Substitutions in a minibinder against a bacterial ACT domain-containing protein

The starting design is a 66-residue minibinder, modelled with its third strand paired along a strand of a bacterial ACT domain-containing protein and its second helix resting against a target helix. All structures and binding outcomes here are computed, not measured.

Target: MDTIRKVEYFSIVVPDRPGQTFKVLQTLVSAGINLIACNGFPRGRRAQIDVVPDDARRFNSAVKKAGLAFEPKKSGFLIQGEDRPGALAGHLDKLATADINVTAIEALTPGGGRWAAILWVKSADVQRAGRALRAKAK

Starting binder: SKKRMFLISVESKDPKKAEKAKELLRKAGFEVGIPQLLTQEDFDEIVRILDNFPELSFSLSFVPNS

Co-folded model of the target and the binder:
Amino acid sequence: MDTIRKVEYFSIVVPDRPGQTFKVLQTLVSAGINLIACNGFPRGRRAQIDVVPDDARRFNSAVKKAGLAFEPKKSGFLIQGEDRPGALAGHLDKLATADINVTAIEALTPGGGRWAAILWVKSADVQRAGRALRAKAK
Amino acid sequence: SKKRMFLISVESKDPKKAEKAKELLRKAGFEVGIPQLLTQEDFDEIVRILDNFPELSFSLSFVPNS
């Protein structure tokens, strides 16, 4: 049986200097925030750091307390289960049946016979997408 | 802390910079482009290494604890 969790994608811009990305990430780690993903890339004279926290509620509390100006960018669903033929396709079919567009797919490789992916959707579709993914097959 | 699977990617408009970053990661025991089981301490060390390269793009992806 697959588990389905809502996830959020956040961004912050920092000076593109040695230590600046690490300082932000150390702040999150010190607050007990686990990350599903972290991406860094140049943006002119600045760097953009994008993160997907394991727990968006705890993340939001921690960044507010620390004064970090992370901005939400997109919402989605982390889906995990046993690696099997058609695992992803079944979830995509549920969303397509509900007329929900998946804006991006991020495949994860958990190992040990497990499968995982993040399906990103438009913010307006989040509530409908969550219901569609959790609907029982009839 | 337990080990988690993650994948490292590194890119730069300067190919020599990207290759130097990959070499430093390899010397520290990490491989770009191959999923590997690493601790949170390993994650921190990878970011520390990569953060020394301005104008470098990188990605680290974890699998969440189930």

Binder Phe58, Leu60 and Phe62 make backbone hydrogen bonds with target Gly40, Cys38 and Ile36, respectively. On the binder helix, Val47, Arg48 and Asp51 meet the target between Gly19 and Leu25. Each step alters the current lead, initially this design, and is compared with it.

L56Q — predicted call: worse. Leu56, in a binder loop, only grazes target Gly40, Phe41 and Pro42, yet with glutamine the binder cannot be placed reliably. Such light contacts hardly explain the loss; the leucine may support the binder's own fold.

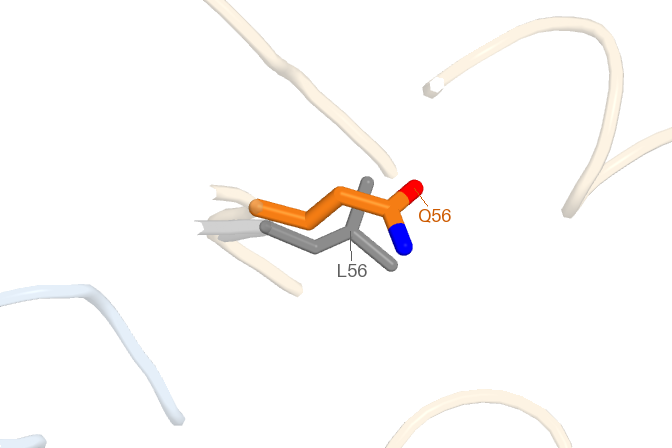
L56Q laid onto the earlier pose, with the old side chain gray and the new one orange; target residues, otherwise blue, are too distant to appear. Dashes in these pictures mark polar contacts in a single prediction; only those that persist from model to model count as bonds in the text.

The binder is altered by L56F, and its predicted grip loosens. Again no dependable pose emerges. Since both a polar and an aromatic replacement fare worse, leucine's particular shape may matter more than hydrophobicity alone. Leu56 stays.

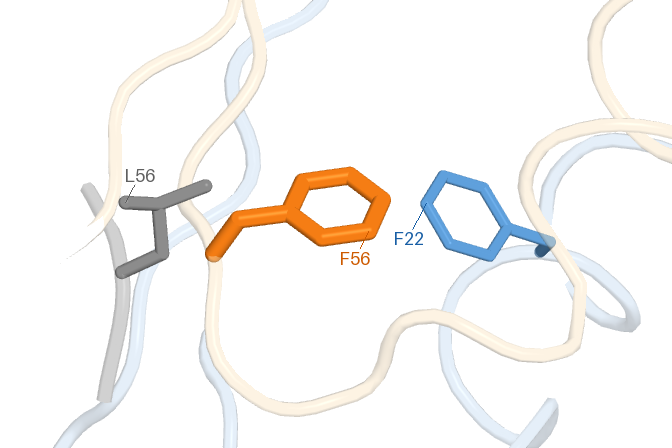
L56F, shown with target Phe22.

Per the model, D51F probably impairs recognition of the target. Binder Asp51 hydrogen-bonds to the target backbone from Gly19 through Phe22, and to the Thr21 side chain. This looks like a carboxylate capping the exposed amides at the start of a helix. Phenylalanine cannot do that, which may explain why the variant has no clear pose.

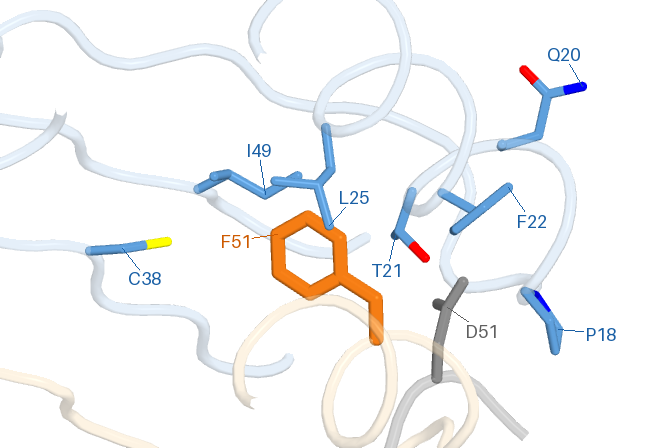
D51F among target Pro18, Gln20, Thr21, Phe22 and Leu25.

P54T — predicted call: no real difference. The binder's loop proline brushes target Asp16, and threonine rests against it more fully. The closer contact brings no evident benefit, so the starting design remains the current lead.

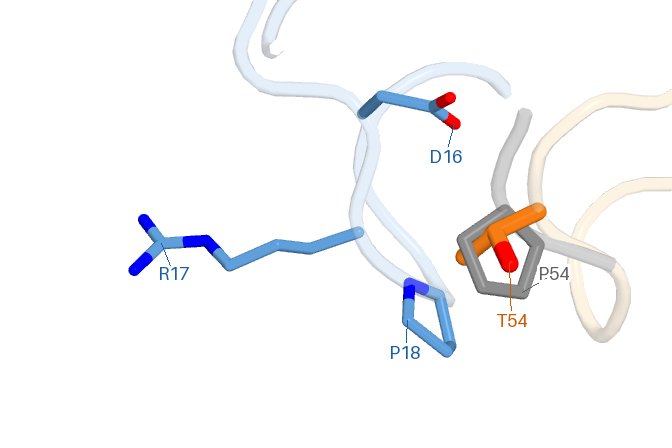
P54T beside target Asp16, Arg17 and Pro18.

The next step is S61I, which tightens the modelled grip. Ser61, on the binder's pairing strand, scarcely reaches target Ile36, Ala37 and Leu108, whereas isoleucine packs against target Leu78 and Leu108. A branched hydrocarbon plausibly covers this nonpolar sheet surface better than a small hydroxyl does. The pose also shifts: binder Arg4 gains a salt bridge with target Asp54, while binder Phe6 and Leu7 meet target Ile36 and Pro110, respectively. S61I is carried forward.

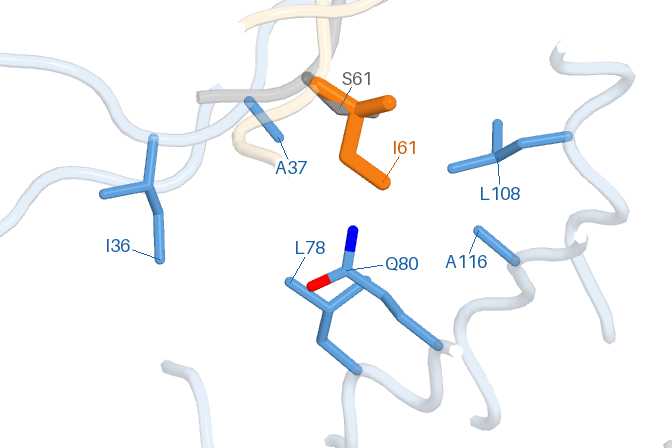
S61I with target Ile36, Ala37, Leu78 and Leu108, the old binder laid onto the new pose.

According to the model, L7E probably weakens recognition. Leu7, on the binder's first strand, lies against target Pro110, but glutamate finds no lasting partner. The binder moves, and its Phe6, Gln40 and Asp44 lose their packing against target Ile36, Asn34 and Phe22, respectively. A charged group seems a poor match for the nonpolar proline ring, and Leu7 is retained.

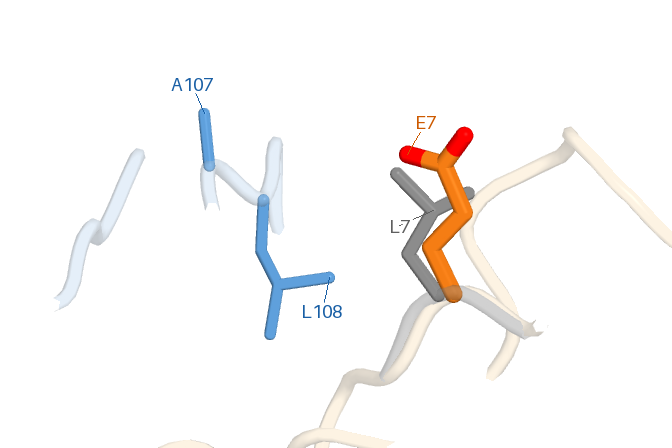
L7E with target Ala107 and Leu108, the old binder laid onto the new pose.

S59D — predicted call: far worse. Ser59 sits within the binder's pairing strand, against target Asn39, and with aspartate no convincing complex forms. Target Glu106 is nearby, so charge repulsion is a reasonable inference, as is the cost of burying a carboxylate. The serine stays.

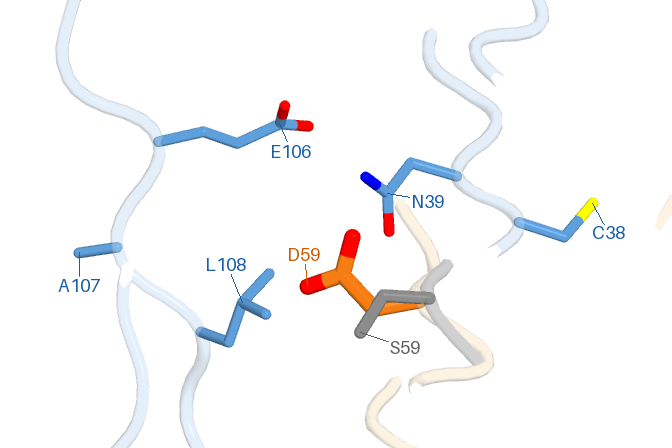
S59D laid onto the earlier pose, near target Asn39, Glu106 and Leu108.

With E55T, the binder's expected hold is loosened. Its loop residue Glu55 lies near target Asp16, so removing a like charge might seem helpful, yet the threonine variant's placement is uncertain. The contacts do not explain this, and Glu55 is kept.

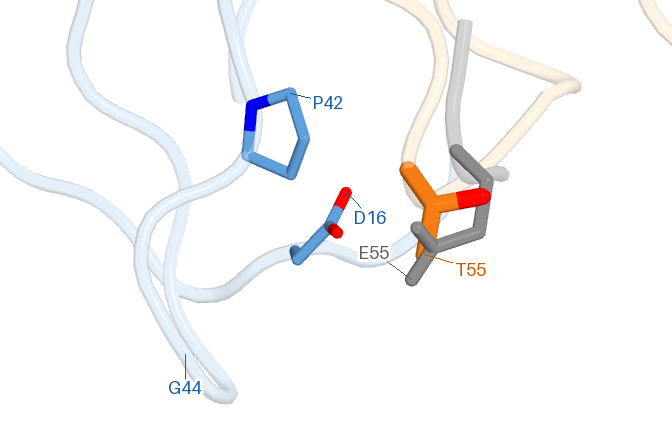
E55T, shown with target Asp16, Pro42 and Gly44.

Per the model, F6Q probably leaves recognition intact. Phe6 on the binder's first strand contacts target Ile36, while glutamine just skims target Thr109 in a shifted pose. Binder Lys3 gains a hydrogen bond to target Asn34, and binder Phe62 and Val63 meet target Leu35 and Pro110. In exchange, the binder loses its Arg4 salt bridge and packing contacts from its Leu7 and Gln40. The changes apparently cancel, and the substitution is not adopted.

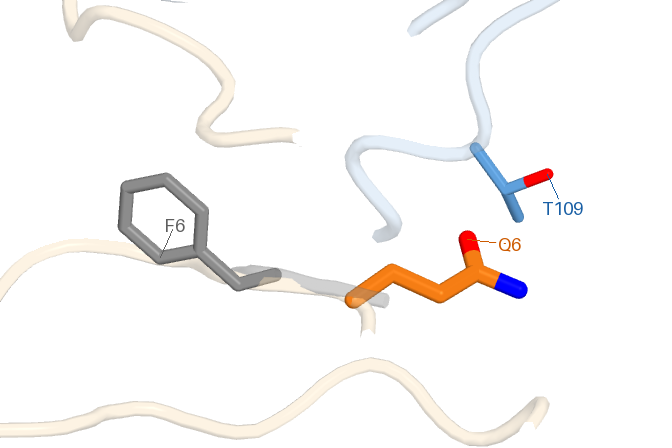
F6Q with target Thr109, the old binder laid onto the new pose.

L60I — predicted call: better. Both residues make the backbone pairing with target Cys38, though isoleucine gives up leucine's packing against it. Elsewhere, binder Leu7 reaches target Arg114 and binder Ser9 reaches target Pro110. Beta-branched residues favor extended backbones, so isoleucine may steady the pairing strand. The current lead becomes L60I+S61I.

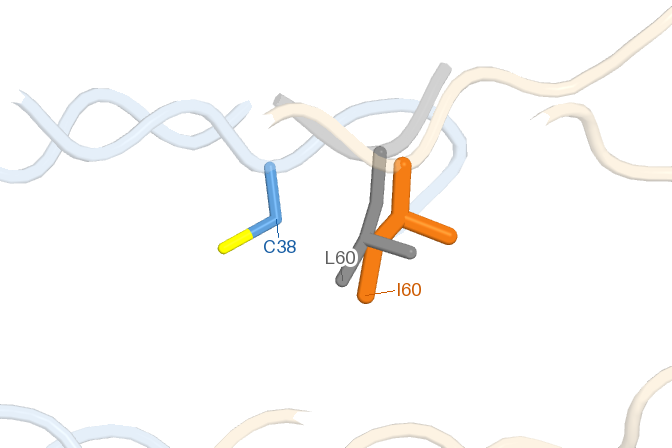
L60I next to target Cys38.

The binder is then altered by D44A, and its computed grip tightens. Asp44 on the binder helix touches target Phe22, Gln26 and Val29 and hydrogen-bonds to the Gln26 backbone. Alanine keeps only the Phe22 contact, and binder Gln40 also loses target Val29. The gain may come from removing a charge from a largely nonpolar patch, or from alanine's preference for helices. D44A joins the current lead.

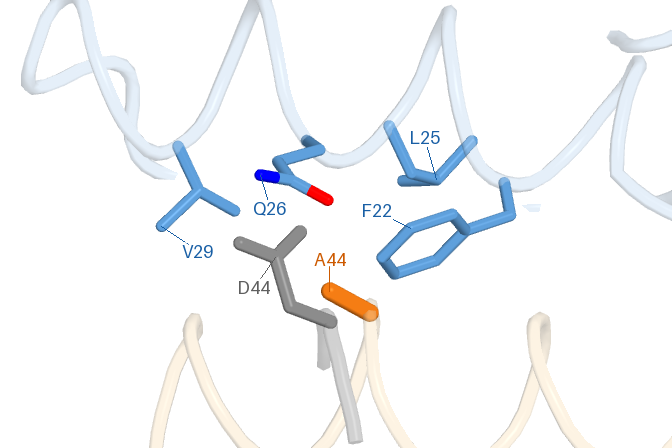
D44A facing target Phe22, Leu25, Gln26 and Val29.

In the model, F62Q probably enhances recognition. At this end of the binder strand, either residue pairs with and leans on target Ile36, and makes a backbone hydrogen bond to target Gln80. Unchanged contacts cannot account for the gain, though a polar side chain may suit a partly exposed site. The substitution is kept.

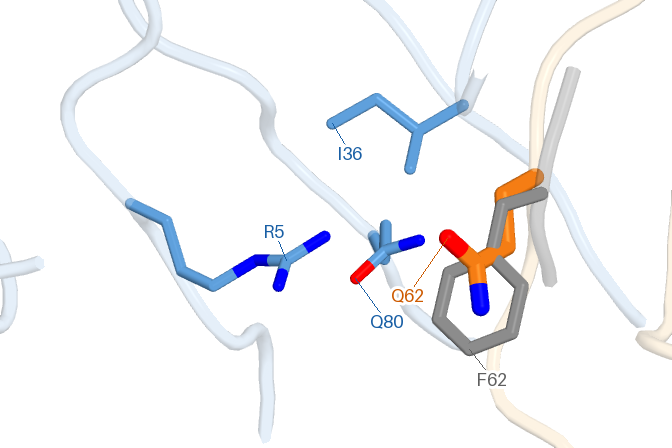
F62Q with target Arg5, Ile36 and Gln80.

F43L — predicted call: better. Phe43 on the binder helix presses against target Leu35 and Cys38, while leucine only brushes target Leu25 and Leu35. Binder Gln40 meanwhile regains target Val29, suggesting that the smaller side chain lets the helices settle together. F43L is carried forward.

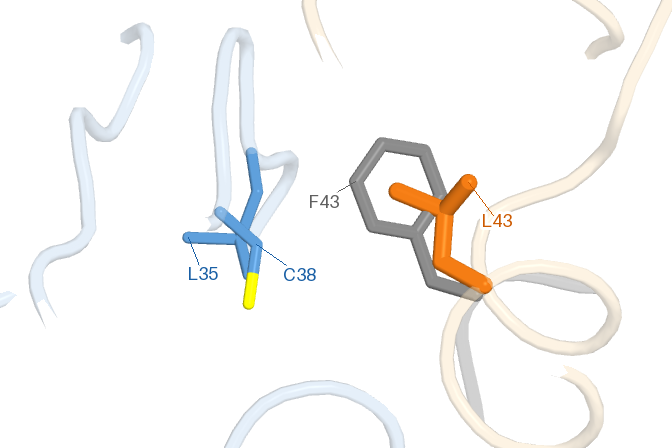
F43L beside target Leu35 and Cys38.

Introducing S57N keeps the predicted grip about as it was. At the start of the binder's pairing strand, serine and asparagine both lie against target Phe41. Either small polar residue appears adequate, and the current lead keeps Ser57.

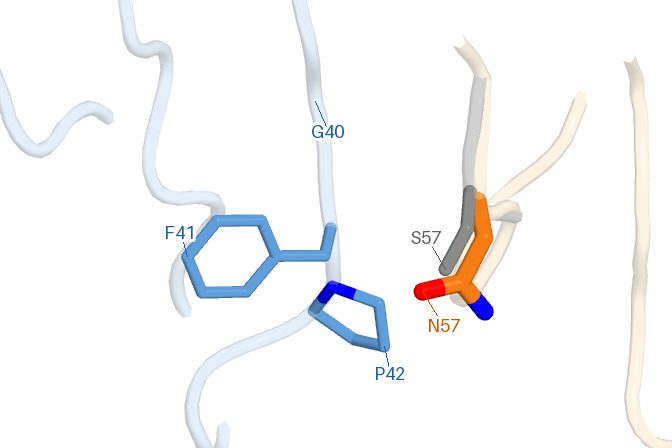
S57N alongside target Gly40, Phe41 and Pro42.

Per the model, Q40Y probably impairs recognition. Gln40 on the binder helix contacts target Val29, Asn34 and Leu35 and hydrogen-bonds to the Leu35 backbone. Tyrosine preserves the packing, and binder Phe58 gains contact with target Thr21, but the hydrogen bond disappears. That bond seems worth more than the added bulk, so Gln40 stays.

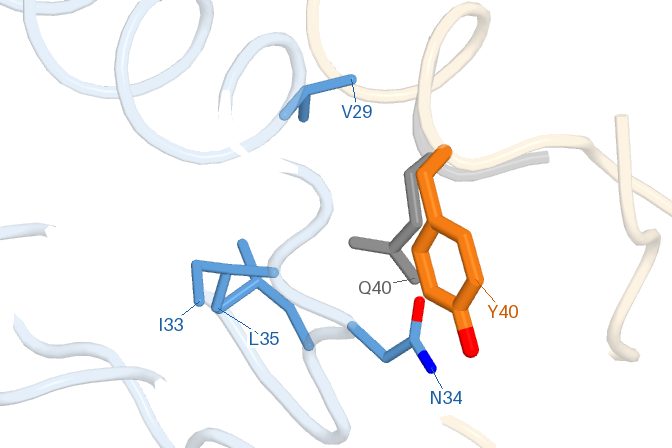
Q40Y among target Val29, Ile33, Asn34 and Leu35.

S66R — predicted call: about the same. The binder's terminal serine makes glancing contact with target Arg114, and arginine puts a like charge beside it. A mobile chain end can presumably absorb the repulsion. The substitution is not adopted.

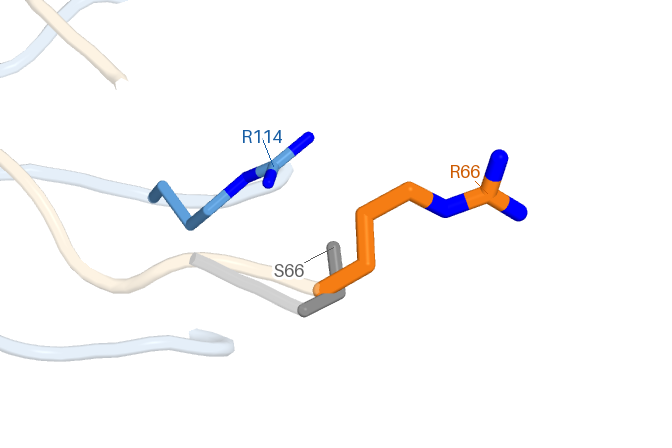
S66R near target Arg114.

The best design overall is F43L+D44A+L60I+S61I+F62Q. It ranks far above the start in predicted binding, and its interface is modelled with confidence.

Final binder: SKKRMFLISVESKDPKKAEKAKELLRKAGFEVGIPQLLTQEDLAEIVRILDNFPELSFSIIQVPNS

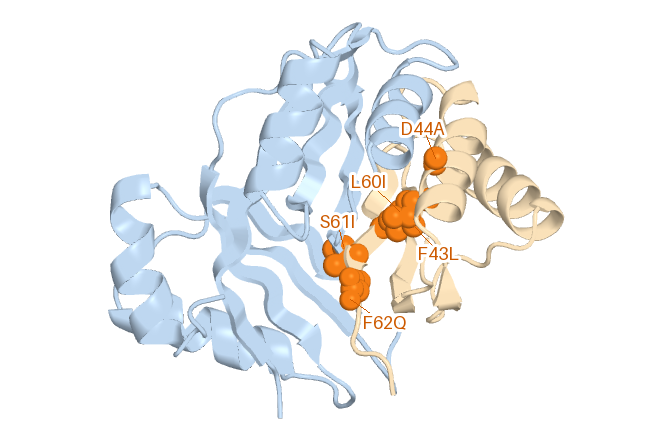
The final complex, with the target pale blue, the binder pale orange and side chains that differ from the start as orange spheres.

The predictions favor a binder that extends the target's sheet, pairing its positions 58, 60 and 62 with target Gly40, Cys38 and Ile36. On that binder strand they prefer isoleucine at 60, glutamine at 62 and a branched hydrophobic residue at 61, where isoleucine ends up against target Ala37, Leu108, Ala116 and Ile118. Binder position 59 suits a small, neutral serine, which in the final model hydrogen-bonds to target Asn39 and Glu106. Alongside, binder Leu7 supplies nonpolar cover for target Leu108 and Pro110.

On the binder helix, they favor Asp51 and Gln40 as hydrogen-bonding anchors to the target backbone, with modestly sized nonpolar residues, Leu43 and Ala44, between them. The binder changes they disfavor are aromatic rings in place of those anchors, acidic side chains at 7, 44 or 59, and the replacements tried at Glu55 and Leu56, even though that loop makes little contact with the target.